# Side-chain requirements of a nanobody against a Flavobacteriaceae lumazine-binding protein

The target is a lumazine-binding protein from Flavobacteriaceae, or possibly one domain of it.

Target sequence: MKRFSFSLLFFCLTFTISAQNSSEEEAIKKTVETFFEGFHARDSVIMKSVLADGVIVQTIGKAKSGEIKLHQEDIHKVLKGIVSIPLDTDFKEVLHSFEIKIDGAMANAWTPYSLYINEEFSHCGVNNFQLFKENGDWKIIYLIDTRRREGCEEKKLK

Starting nanobody, numbered sequentially along its chain: QVQLQESGGGLVQPGGSLRLSCAASGFTVSGYIVGWFRQAPGKEREFVAASNWVVGETNYADSVKGRFTISTDNAKNTVYLQMNSLNSGDTAVYYCAARFPIRGTSLSDFDPDYWGQGTQVTVSS

Backbone model:
Amino acid sequence: MKRFSFSLLFFCLTFTISAQNSSEEEAIKKTVETFFEGFHARDSVIMKSVLADGVIVQTIGKAKSGEIKLHQEDIHKVLKGIVSIPLDTDFKEVLHSFEIKIDGAMANAWTPYSLYINEEFSHCGVNNFQLFKENGDWKIIYLIDTRRREGCEEKKLK
Amino acid sequence: QVQLQESGGGLVQPGGSLRLSCAASGFTVSGYIVGWFRQAPGKEREFVAASNWVVGETNYADSVKGRFTISTDNAKNTVYLQMNSLNSGDTAVYYCAARFPIRGTSLSDFDPDYWGQGTQVTVSS
């Protein structure tokens, strides 16, 4: 009888730990999804709500010369460009999966993606998000992505 | 159906001027990075000019700075390239191009999403 009581208490502790880890993963996923909600809505206020002050944004892509280059993005210019996308242009970044790793107040989200413009494939790659939990909220502190038109899973939006 | 259709190419004498037009359909250019490339026979396609008018930035290839001017007319959904002081080195097929303005908005590494069919410019005496 005493062994059953300890086993029940141990199972409750493992369930609460598992629920907390699942809860943090869902919160991190929500932060990333809110960023893309703002992106798709052309709403820089929503996008900024999940970006930390001083967020670093970069892109890796192939230059015209064929050279692979790292490009530093100016977040202010990126946000201004997105807000200015004409309303008659549909666009959708589809995240194919989330791989999330958490260490205390630090997290990473690895999200393969495809971008569609007016339902036509544009490019694919991976977003690599670094996040910090600030005052109970996960904020994006660093975003780097790759861009390519070859080696993609799907070229047509269904 | 995204399309870019160039016009205004032709034969011009050295020192002359020509204005290329690029009519866009299937999207609105005002929110895009827009530009021009050219390709001479037997050469790789090369950058000429690009504009991100939303943030007020332009970039030109060194070979055309001061002679060429990119502009847009958002009401006509049209991109222009004014070419002045033309020389034989400017003979090429000229392509209009556009890029969706997410990340990768630097004009020094302009990598277009859409291309026109091209218009021939020939500079000869």

All structures and effects on binding described here come from computation, and none from experiment.

## CDR3 and its contacts

The first step, Arg99Ala/Asp113Thr in the binder's CDR3, is predicted to impair binding. Arg99 lies near the like charge of target Arg147, while Asp113 hydrogen-bonds to target Ser122 and forms a salt bridge with Arg149. The variant cannot be placed reliably on the target, so its contacts are unknown, and the starting design remains the baseline.

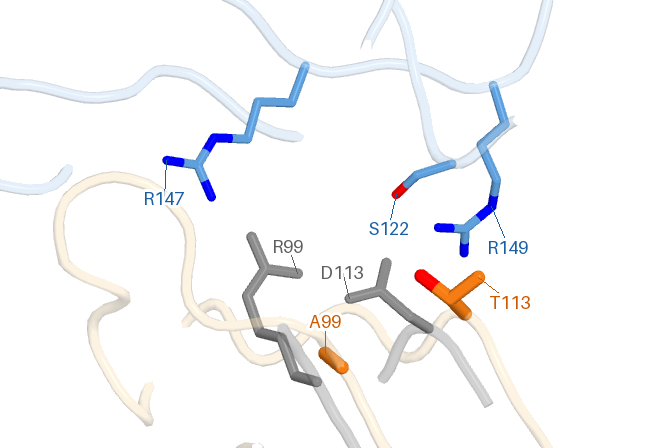
Asp113Thr and Arg99Ala near target Ser122, Arg147 and Arg149, with old side chains in gray, new ones in orange and target residues in blue. The close-ups each come from a single predicted structure, whose polar contacts are dashed; only those that persist from model to model count as bonds in the text.

Arg99Gly/Phe100Leu/Thr105Val is far superior by the score and becomes the baseline. Glycine removes the positive charge near target Arg147, this time with binder Asp113 intact. Leu100 keeps the phenylalanine's contacts with target Ile85, Thr89 and Ile117, though not Phe91. Whereas Thr105 only grazes target Glu73, Val105 makes a backbone hydrogen bond to it and rests against helical Lys77 and Val78. Reduced repulsion and added nonpolar contact may both contribute.

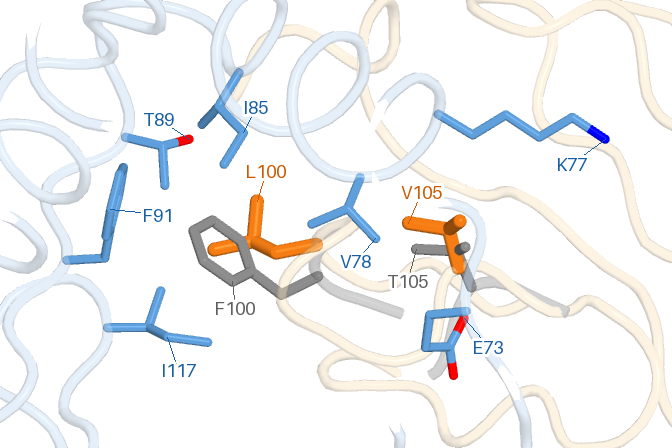
Phe100Leu and Thr105Val among target Glu73, Lys77, Val78, Ile85, Thr89, Phe91 and Ile117.

Gly104Lys/Leu107Tyr/Tyr114Arg is predicted to be deleterious. Lys104 replaces glycine's backbone hydrogen bond to target Glu73 with a salt bridge, but neighbouring binder Arg103 loses its own bridge to target Asp145 and approaches Arg149. Positions 107 and 114 contribute little contact before or after. The new ion pair apparently fails to offset the disturbance.

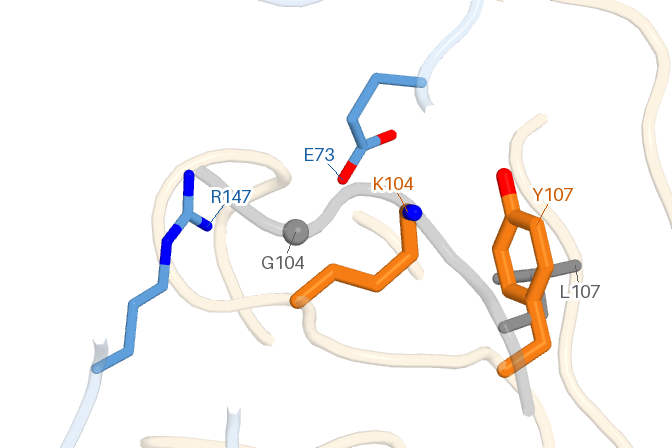
Gly104Lys and Leu107Tyr near target Glu73 and Arg147, with the old binder laid onto the new pose.

With Asp109Trp/Phe110His, predicted binding falls sharply. Asp109 lies against target Ala63 and hydrogen-bonds to His71, whereas tryptophan finds no stable partner. Position 110 merely exchanges a glancing contact with target Lys64 for one with Lys62. A bulky ring seems a poor substitute for a small hydrogen-bond acceptor beside this strand.

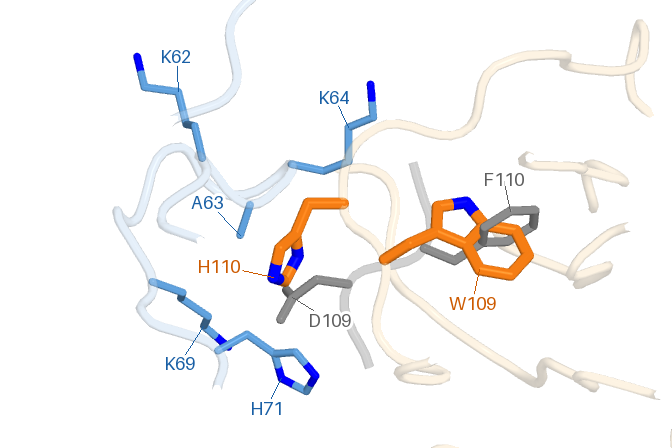
Asp109Trp and Phe110His beside target Lys62, Ala63, Lys64, Lys69 and His71.

## CDR1 and the target's Pro86 loop

Phe27Trp/Tyr32Ser is inferior by the score. Tyr32 covers target Pro86 and Thr89 and hydrogen-bonds to the latter, contacts that serine is probably too short to make. Trp27 reaches Pro86, where phenylalanine only brushed target Asp88, but the pose shifts and binder Thr28 loses its hold on both residues.

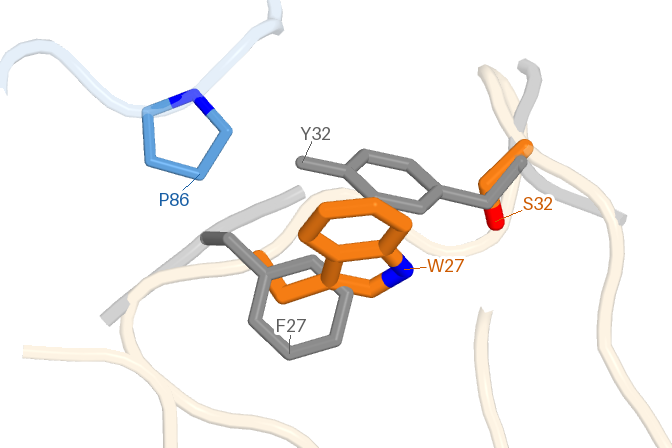
Tyr32Ser and Phe27Trp near target Pro86, with the old binder laid onto the new pose.

## CDR3 and the Ser122–Arg149 patch

Pro101Lys/Asp113Asn is predicted to be strongly deleterious. Lys101 gives up proline's packing on target Gly81 and Ile85 for a salt bridge with Glu73. Asn113 only skims target Ile117, Ser122 and Arg149, all of which the aspartate engages. Because asparagine is similar in size but neutral, the lost charge is a plausible cause, although the changes are not separated.

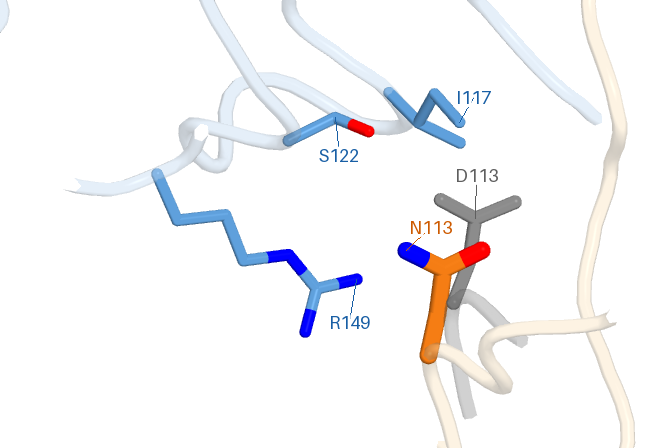
Asp113Asn beside target Ile117, Ser122 and Arg149.

Ser108Gln/Asp113Ile is likewise far inferior by the score. Isoleucine still meets target Ile117 but can supply neither the hydrogen bond to Ser122 nor the bridge to Arg149. Gln108 loses serine's backbone hydrogen bond to target Lys64. Each replacement of binder Asp113 has accompanied a decline, suggesting that this patch needs a carboxylate.

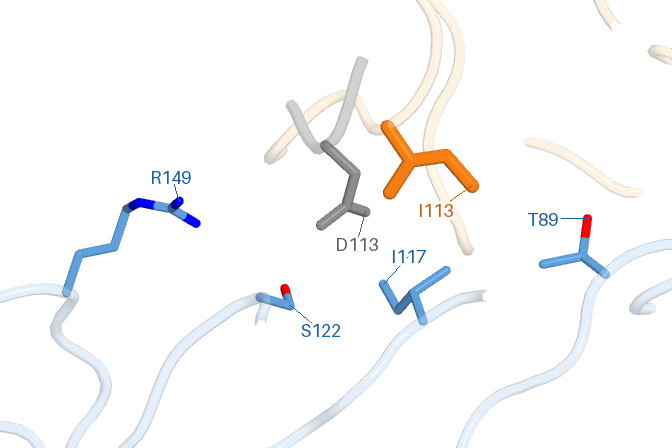
Asp113Ile with target Thr89, Ile117, Ser122 and Arg149.

## Polar contacts and the Phe39 pocket

Tyr32Thr/Asp109Glu is predicted to impair binding substantially. Threonine, like serine, loses the tyrosine's contacts with target Pro86 and Thr89. Glu109 preserves the charge and the packing on target Ala63 and His71, but not the hydrogen bond to His71. Side-chain length may therefore matter at both positions.

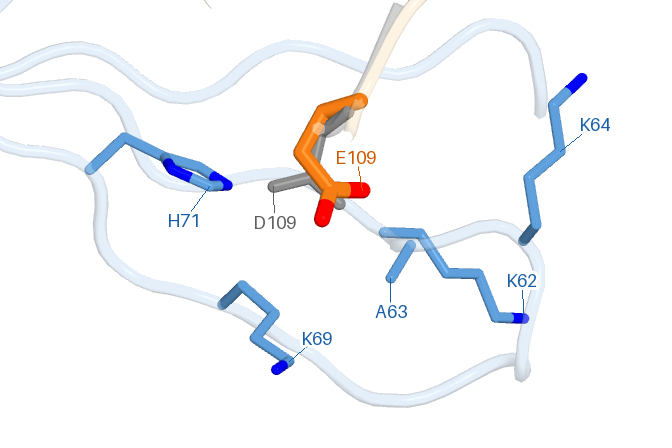
Asp109Glu near target Lys62, Ala63, Lys64, Lys69 and His71.

The step Phe27Met/Ile102Ala/Asp109Ser is predicted to be deleterious. Ile102 occupies a hydrophobic pocket formed by target Phe39, Ile85, Phe91 and Leu115. Alanine retains only Phe39 and presumably underfills the space, despite a new backbone hydrogen bond to target Arg147. Ser109 touches target His71 without hydrogen-bonding to it, and Met27 remains as peripheral as phenylalanine.

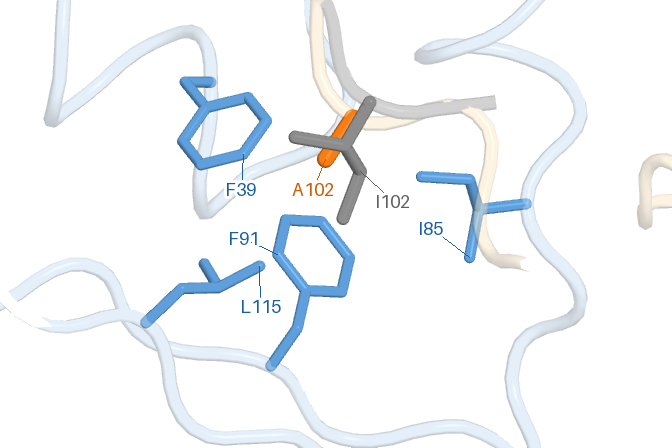
Ile102Ala among target Phe39, Ile85, Phe91 and Leu115.

## CDR3 between Glu73 and the arginines

Gly104Asp/Leu107His proves inferior by the score. Asp104 keeps the backbone hydrogen bond to target Glu73 but sets a negative charge beside it, while His107 loses leucine's faint contact with target Lys64. Since lysine at 104 also accompanied a decline, a preference for glycine's small size or flexibility is more plausible than a charge effect alone.

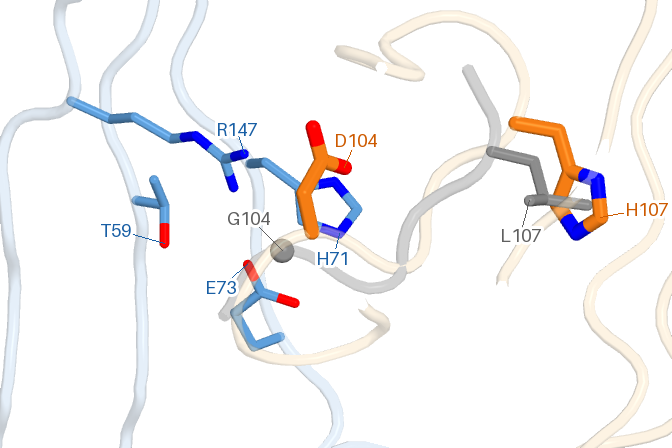
Gly104Asp and Leu107His near target Thr59, His71, Glu73 and Arg147.

Gly31Ser/Asp111Tyr is predicted to impair binding severely. Ser31 turns a marginal contact into packing on target Pro86 and a hydrogen bond to the Ser84 backbone, but binder Thr28 loses its contacts with Pro86 and Asp88. Tyr111 spreads across target His123, Arg147, Arg148 and Arg149, sacrificing aspartate's salt bridges to Arg147 and Arg149. Broader contact seems not to compensate for lost charge pairing.

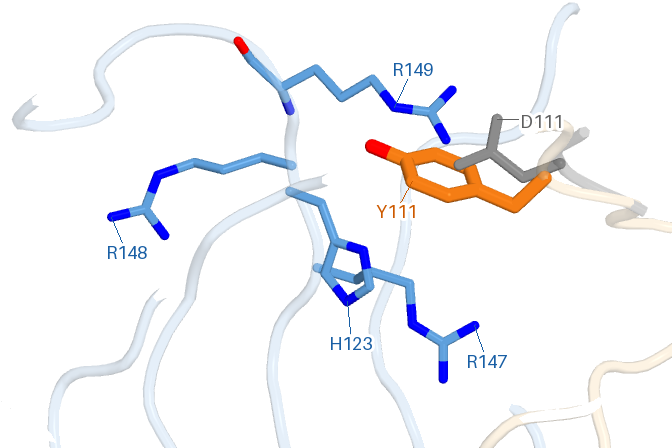
Asp111Tyr against target His123, Arg147, Arg148 and Arg149.

The score places Ile102Leu/Gly104Asp far below the baseline. Leucine reaches the same pocket residues as isoleucine and adds a backbone hydrogen bond to target Arg147. Asp104 loses glycine's bond to target Glu73 and only grazes Arg147 and Arg149. The drop exceeds that of the earlier Asp104 variant, so leucine's shape may carry a cost that its contacts do not reveal.

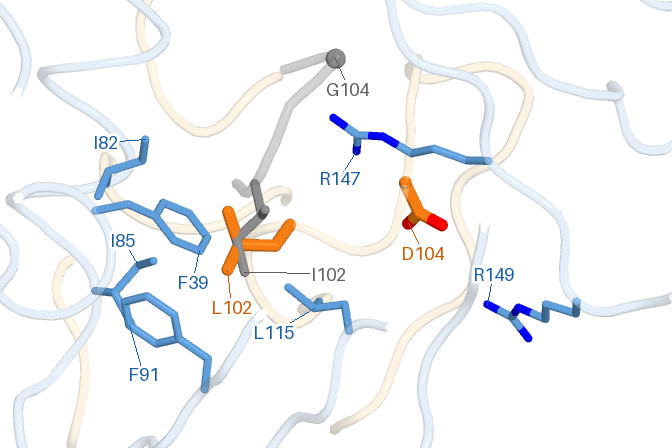
Ile102Leu and Gly104Asp with target Phe39, Ile82, Ile85, Phe91, Leu115, Arg147 and Arg149.

## The target's Lys77–Ser84 helix

Val54Ile/Pro112Thr is predicted to be highly deleterious. In CDR2, Ile54 keeps valine's packing on target Lys80 and Ser84, and adds contact with Gly81 and a backbone hydrogen bond to Lys80. Thr112 retains proline's backbone bond to target Arg149. These local contacts do not explain the result, although binder Tyr32 and Thr28 both lose contacts with the target's Pro86 loop.

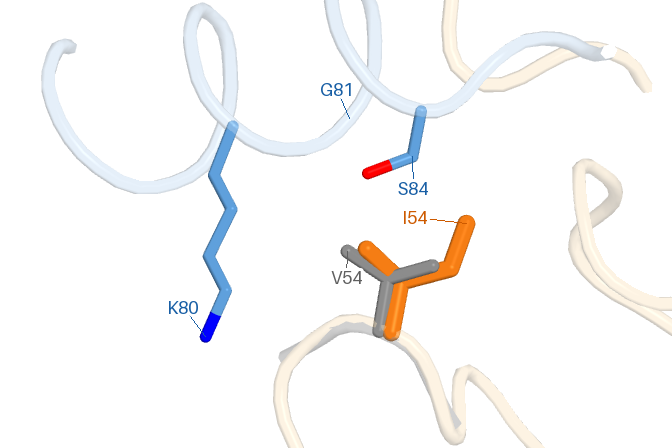
Val54Ile beside target Lys80, Gly81 and Ser84.

Pro101Asn/Ser108Lys is predicted to improve binding and becomes the baseline. Asn101 stays against target Gly81, loses Ile85 and forms a backbone-to-backbone hydrogen bond with Ile82. Binder Gly104 gains a similar bond with target Asp74, and binder Arg103 a salt bridge with Glu73. Lys108 loses serine's bond to target Lys64 and has no lasting partner. Removing proline may let CDR3 settle differently, but the earlier Lys101 variant shows that this does not guarantee a gain.

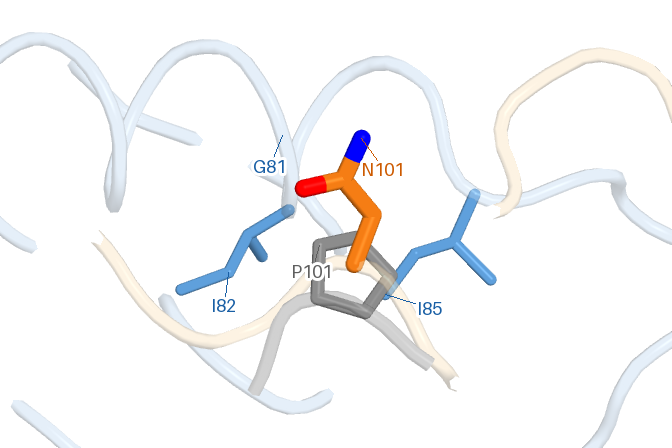
Pro101Asn beside target Gly81, Ile82 and Ile85.

Ser30Asp/Trp53Glu, in CDR1 and CDR2, is predicted to be beneficial and is carried forward. Neither original residue touches the target consistently. Asp30 only brushes target Ser84 and Pro86, and Glu53 remains without a stable partner. Direct contacts thus leave the gain unexplained, though longer-range attraction to the target's Lys77 and Lys80 is conceivable.

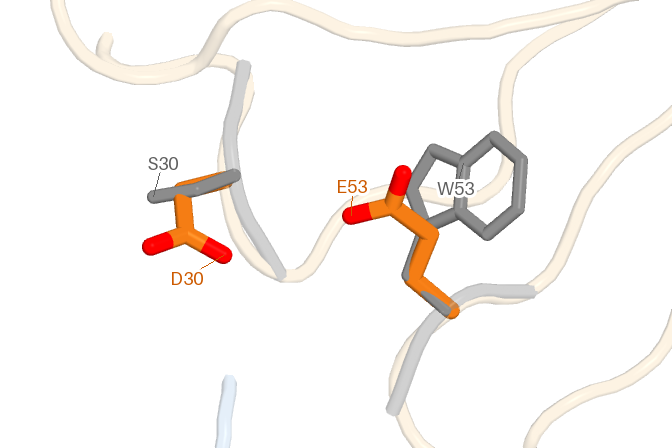
Ser30Asp and Trp53Glu, with no target residue close enough to be drawn.

## The resulting complex

The best design combines Ser30Asp/Trp53Glu/Arg99Gly/Phe100Leu/Pro101Asn/Thr105Val/Ser108Lys. It is far superior to the start by the score, and its interface is modelled with confidence.

Its sequence is: QVQLQESGGGLVQPGGSLRLSCAASGFTVDGYIVGWFRQAPGKEREFVAASNEVVGETNYADSVKGRFTISTDNAKNTVYLQMNSLNSGDTAVYYCAAGLNIRGVSLKDFDPDYWGQGTQVTVSS

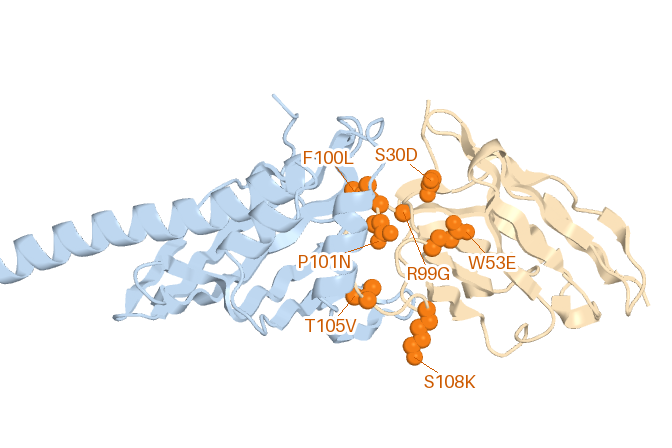
The whole final complex, with the target in pale blue, the binder in pale orange and side chains that differ from the start as orange spheres.

## What the target asks of a binder

Because every step combines changes, preferences at single positions remain inferences. The predictions favor a CDR3 with compact hydrophobic side chains: Leu100 against target Ile85, Phe91 and Ile117, Ile102 against Phe39 and Ile82, and Val105 against His71 and Glu73. They favor glycine at binder positions 99 and 104 and asparagine at 101, with the backbones of 101 and 104 bonding to the target.

Around this core, the favored charges are complementary. Binder Asp109 pairs with target Lys69 and His71, binder Asp111 and Asp113 with target Arg147 and Arg149, and binder Arg103 with target Glu73 and Asp145. In CDR1, Thr28 and Tyr32 hold the target's Pro86 loop, while Val54, Val55 and Glu57 of CDR2 line the target helix. Acidic residues at binder positions 30 and 53 are favored as a pair.

The predictions argue against replacing the aspartates at 109, 111 and 113, shortening Tyr32, exchanging Ile102 for alanine or leucine, or putting a charged side chain at 104. They also caution against accepting a new local contact at the expense of established ones, particularly those of CDR1.